# Nanobody contacts on a Bacteroidota general stress protein

The starting design was a 115-residue nanobody, modelled with its three CDRs and part of its framework against a general stress protein from Bacteroidota that contains an FMN-binding split barrel domain. All structures here were computed, and every statement about binding rests on calculation rather than experiment. Numbering is sequential along each chain and follows no antibody scheme.

Target: MSIENLTHTKAIEKLKELSESARICMFCTNLTELPMNSRPMSLQECDNQGNLWFISSAESNKNFEIKEENKVQLFFMNNSNSEYLSIYGKAFIYKDKNTIEEQWSSLANAWFEEGKDDPKVTVIRVTPEETYYWDTKAGKFITMMSFVGAALTGSTTDNSDGVEGNLNIR

Starting design: QVQLQESGGGLVQPGGSLRLSCAASGSTLSDYANGWYRQPPGKQREWVATIHKSGKTNYADSVKGRFAISRDNAKNTVYLQMNDLKPEDTAVYYCNAADMVFVSWGQGTQVTVSS

A target helix spanning S106 to W111 lay against binder framework residues Y37, W47 and W105, with A33 of CDR1 on target A110. CDR2 met target E113 in the loop that follows. CDR3 ran across target L107, W111 and F112 and reached the strand residues I24 and P40. Each trial was compared with the working design, the best found up to that point.

## The helix face and its neighbouring loop

Trial 1 made V103I in CDR3, where the valine had rested on target L107. The mutation was expected to leave binding about as it was. Isoleucine touched the same leucine, so its extra carbon apparently added little, and valine was retained.

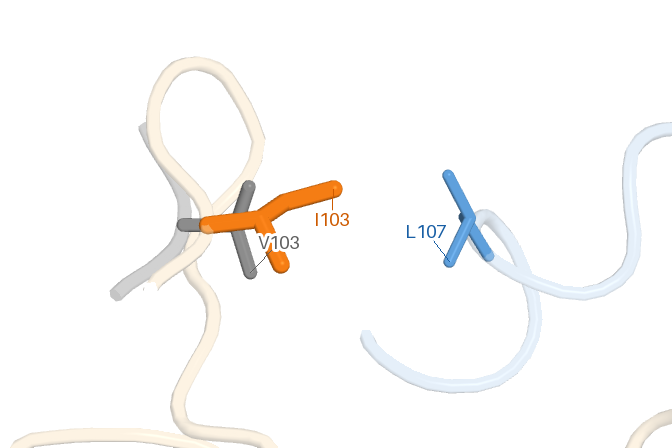
V103I beside target L107, with the old side chain gray, the new one orange and target residues blue. In every panel, a dashed line is a polar contact in that particular model; the text counts only contacts that most of the models share.

Trial 2 changed CDR2 by H52L/S54R. The histidine had contacted target A110 and E113, and the serine had hydrogen-bonded to E113. What followed was a large predicted impairment, and the pair was discarded. No reliable complex emerged. Arginine might seem a natural partner for glutamate, but it may have been too long here, or the loss of histidine may have dominated.

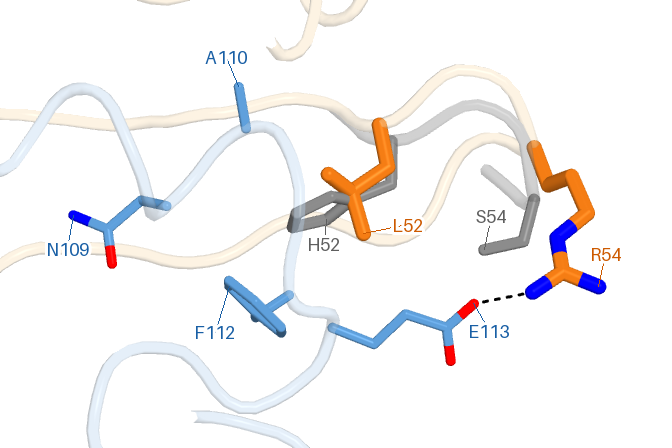
H52L/S54R with target N109, A110, F112 and E113.

Trial 3 introduced T50M/A98S. T50 in CDR2 had only grazed target N109 and A110, and A98 in CDR3 had grazed A110. The variant lost predicted affinity and was set aside. Methionine packed against both helix residues while serine stayed marginal, so the added contact did not explain the decline.

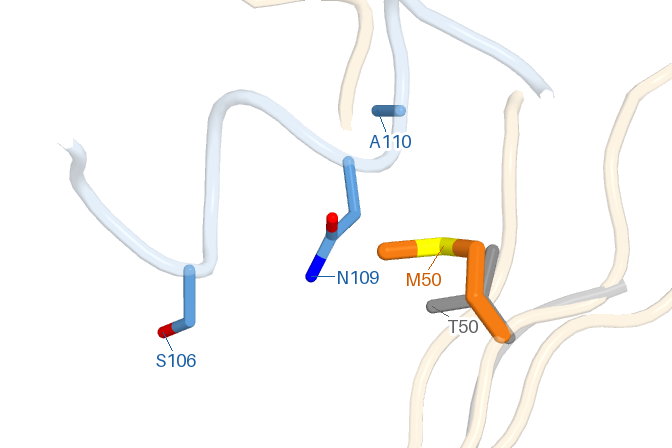
T50M with target S106, N109 and A110.

Trial 4 made T50V alone, at the same lightly engaged threonine. It was predicted to be favorable for binding and entered the working design. Valine settled against target A110. It has nearly the shape of threonine, with a methyl in place of the hydroxyl, which probably suited the nonpolar alanine better.

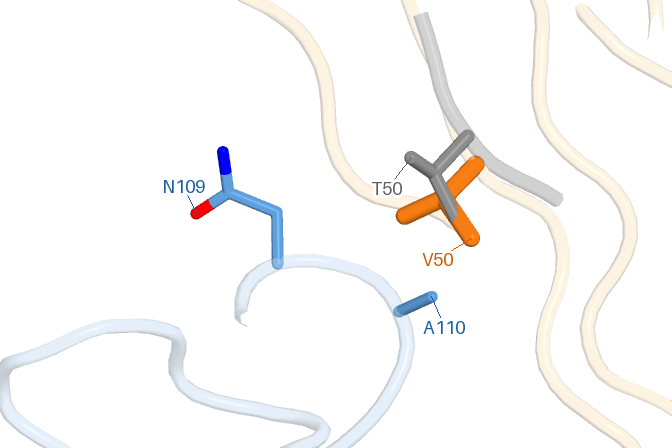
T50V with target N109 and A110.

Trial 5 combined A33T/N58H. A33 had lain on target A110, and N58 in CDR2 had hydrogen-bonded to the backbone of target E113. Swapped into the working design, the pair severely impaired modelled binding and was dropped. The binder could not be placed with confidence, leaving open whether crowding at A110 or a disturbed hydrogen bond mattered more.

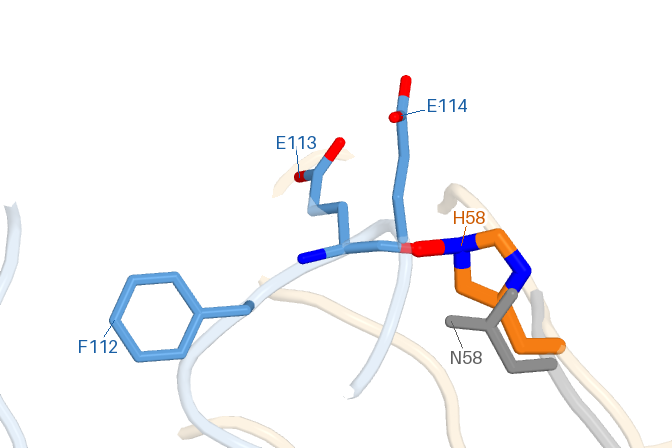
N58H with target F112, E113 and E114.

Trial 6 made V50I/S54G, altering the valine on target A110 and the serine bonded to target E113. The pair was expected to weaken binding greatly and was not kept. Isoleucine still met A110, whereas glycine made no lasting contact. The missing hydroxyl was a plausible cause, although the larger residue at 50 may have contributed.

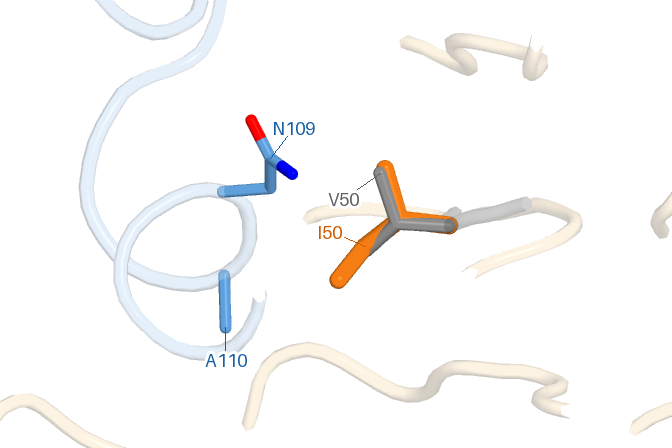
V50I with target N109 and A110.

In trial 7 the binder was changed by S54P/D99P. Besides the serine's bond to target E113, this involved D99 in CDR3, whose backbone had hydrogen-bonded to target W111. The computed result was a steep loss of binding, and neither proline was kept. No dependable pose was found. Proline lacks both a hydroxyl and a backbone NH, and its ring may have distorted either loop.

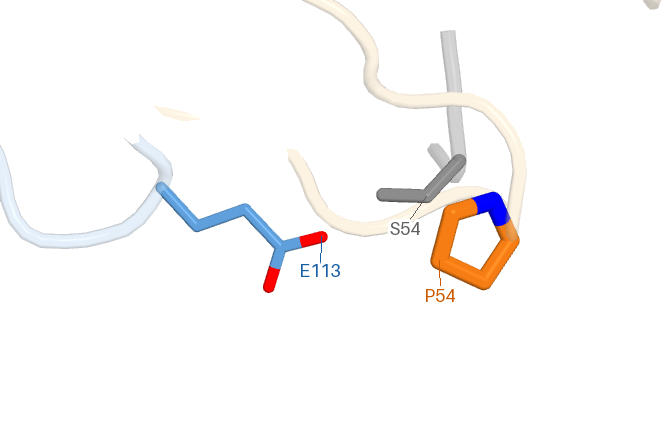
S54P beside target E113.

Trial 8 paired A33T, at the alanine on target A110, with F102V, at the CDR3 phenylalanine on target I24. The variant lost much of its predicted affinity and was rejected. Threonine touched A110 and hydrogen-bonded to its backbone, but valine no longer held I24. Binder V50 also left A110, and binder M100 left target F112. The new bond evidently could not offset the lost packing.

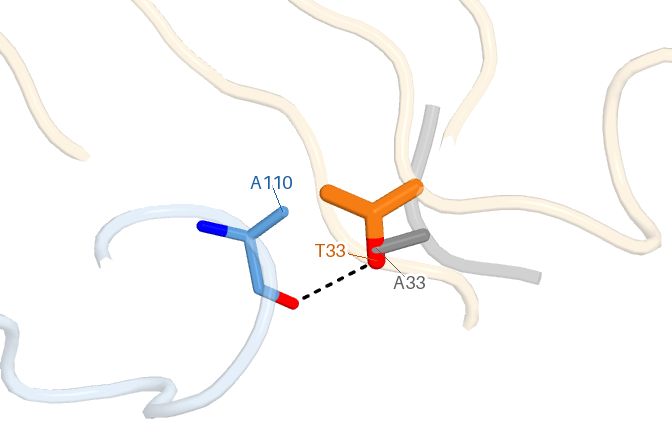
A33T beside target A110.

Trial 9 made H52V alone, replacing the ring that had spanned target A110 and E113. It was strongly unfavorable for predicted binding, so histidine stayed. Valine reached only A110. Binder Y37 and W47 gained contacts with target S106, but V50 lost A110 and M100 lost F112. The histidine therefore seemed to seat the binder by bridging helix and loop.

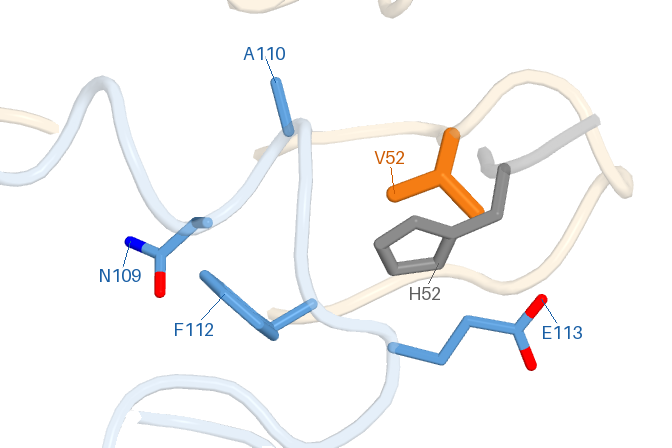
H52V with target N109, A110, F112 and E113.

## CDR3 and the target strands

Trial 10 introduced A33P/M100P. A33 had touched target A110, while M100 in CDR3 had lain against target S56, W111 and F112. In the working design, these mutations sharply reduced modelled binding and were abandoned. The variant had no trustworthy pose. Proline probably could not match methionine's reach, and either substitution could have strained the backbone.

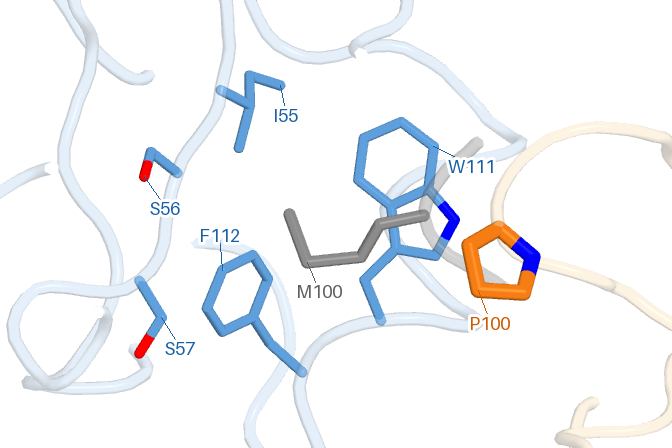
M100P laid onto the earlier design's pose, with target I55, S56, S57, W111 and F112.

Trial 11 revisited the same two residues and their contacts with A33M/M100A. The pair was expected to weaken binding severely and was not adopted. Again the binder's placement was uncertain. Added bulk may have crowded target A110, or alanine may have left a gap beside target W111, but the two effects were not separated.

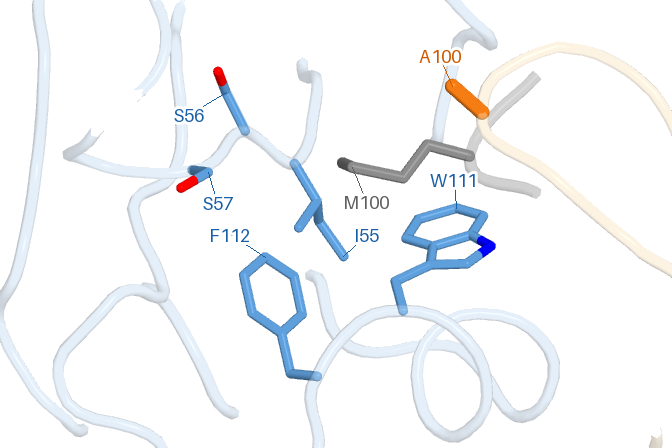
M100A laid onto the earlier design's pose, with target I55, S56, S57, W111 and F112.

Trial 12 changed the binder by V101D, at the CDR3 valine that had covered target I24 and P40. A large predicted impairment followed, and valine remained. No convincing complex was obtained. A carboxylate on this nonpolar patch would probably shed water without finding a compensating partner.

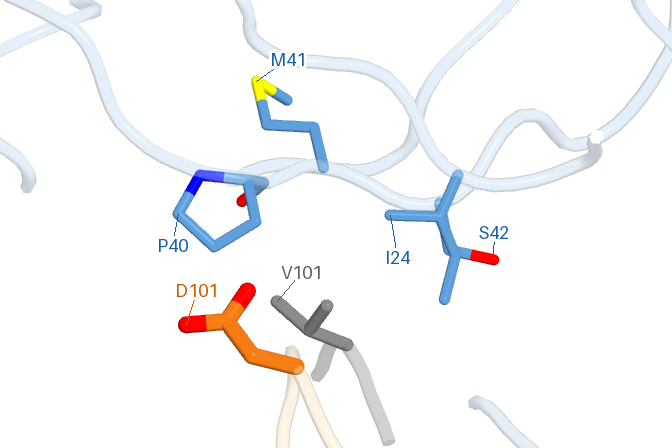
V101D laid onto the earlier design's pose, with target I24, P40, M41 and S42.

## Both flanks of the helix

Trial 13 made N58L/V101P, replacing the asparagine bonded to the target E113 backbone and the valine on target I24 and P40. The variant gained predicted affinity and became the working design. Leucine packed on E113, while proline kept both of valine's partners and added target M41 and S42.

Along the helix, binder W47 gained target S106, V50 gained target N109, and H52 hydrogen-bonded to the N109 backbone. In exchange, binder Y37 stopped packing on S106, D99 lost its bond to target W111, and M100 left target F112. Broader coverage of the strands may have outweighed these losses, though neither mutation was tested alone.

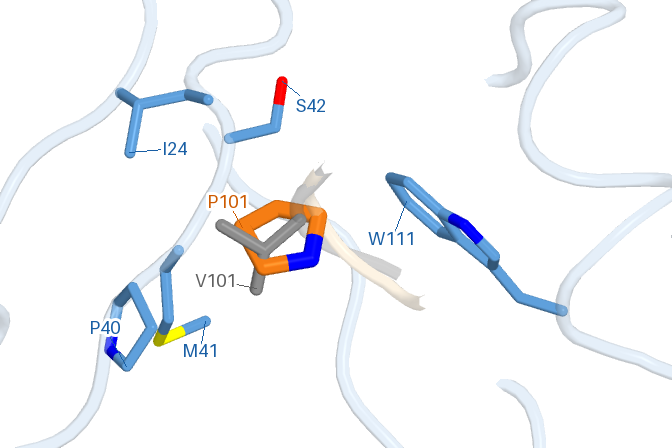
V101P with target I24, P40, M41, S42 and W111.

Trial 14 made L58E/P101V, exchanging the leucine on target E113 and the proline on target I24, P40, M41 and S42. The pair was highly unfavorable for computed binding and was discarded. Glutamate merely skimmed target N109 and the loop from F112 to G115, and valine covered only I24 and P40. The earlier contacts of binder D99 and M100 returned, while V50 and H52 lost theirs with N109. Since valine had served at 101 before, repulsion between binder E58 and target E113 and E114 was a likely contributor.

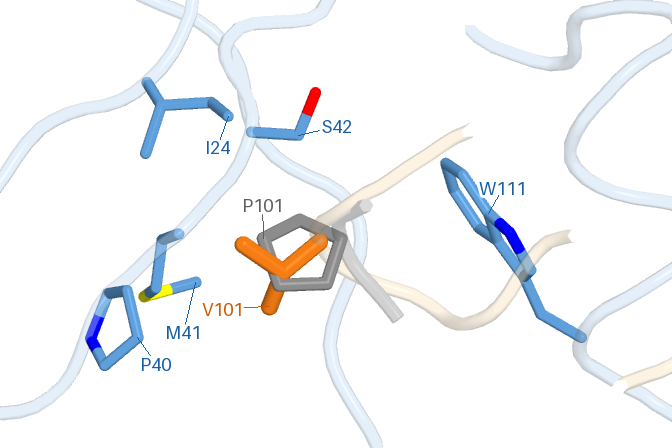
P101V with target I24, P40, M41, S42 and W111.

Trial 15 combined N34T/M100Y. N34 in CDR1 had made no persistent target contact, and M100 by then touched only target W111. Swapped into the working design, the pair boosted predicted binding and was carried forward. Tyrosine packed on target M41, S42 and W111 and hydrogen-bonded to the S42 backbone. Binder H52 gained target F112, and Y37 lost target L107. Threonine stayed out of contact, making tyrosine the likelier source of the gain, although an indirect effect of N34T was not excluded.

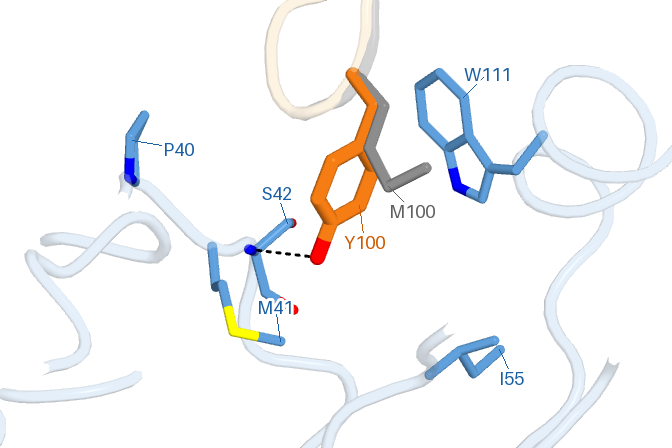
M100Y with target P40, M41, S42, I55 and W111.

## The assembled interface

The best design overall carried N34T/T50V/N58L/M100Y/V101P. Its interface was modelled with confidence, and it was predicted to bind far better than the starting design.

Final design: QVQLQESGGGLVQPGGSLRLSCAASGSTLSDYATGWYRQPPGKQREWVAVIHKSGKTLYADSVKGRFAISRDNAKNTVYLQMNDLKPEDTAVYYCNAADYPFVSWGQGTQVTVSS

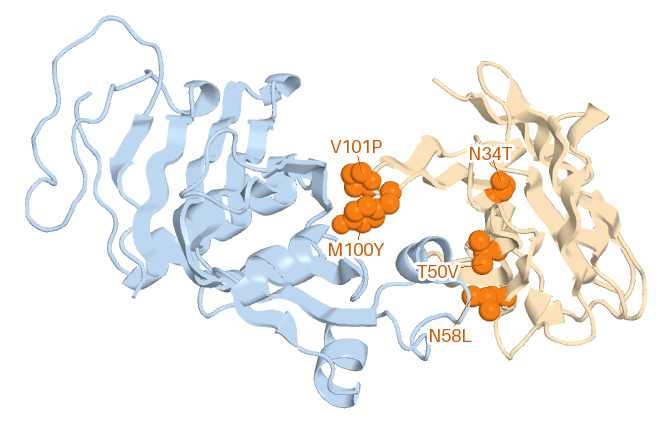
The final complex, with the target pale blue, the binder pale orange and the side chains that differ from the start as orange spheres.

The predictions favored compact, nonpolar binder residues against target A110, namely alanine at 33 and valine at 50, with Y37 and W47 supporting the helix near target S106. Toward the acidic target loop they favored H52 as a bridge from the helix, S54 hydrogen-bonded to E113, and an uncharged leucine at 58. Binder K56 formed a salt bridge with target E114 but was never varied.

In CDR3, the predictions favored a large aromatic residue able to hydrogen-bond at 100, between target W111 and S42. Proline at 101 and phenylalanine at 102 covered target I24 and P40, and either valine or isoleucine suited 103 beside target L107.

The clearest changes to avoid, each tested alone, were valine at 52 and aspartate at 101. Evidence from paired mutations also argued against enlarging A33, replacing S54, shortening the side chains at 100 or 102, and placing an acid at 58. Proline depended on position, appearing in a favored variant at 101 but only in disfavored ones at 33, 54, 99 and 100.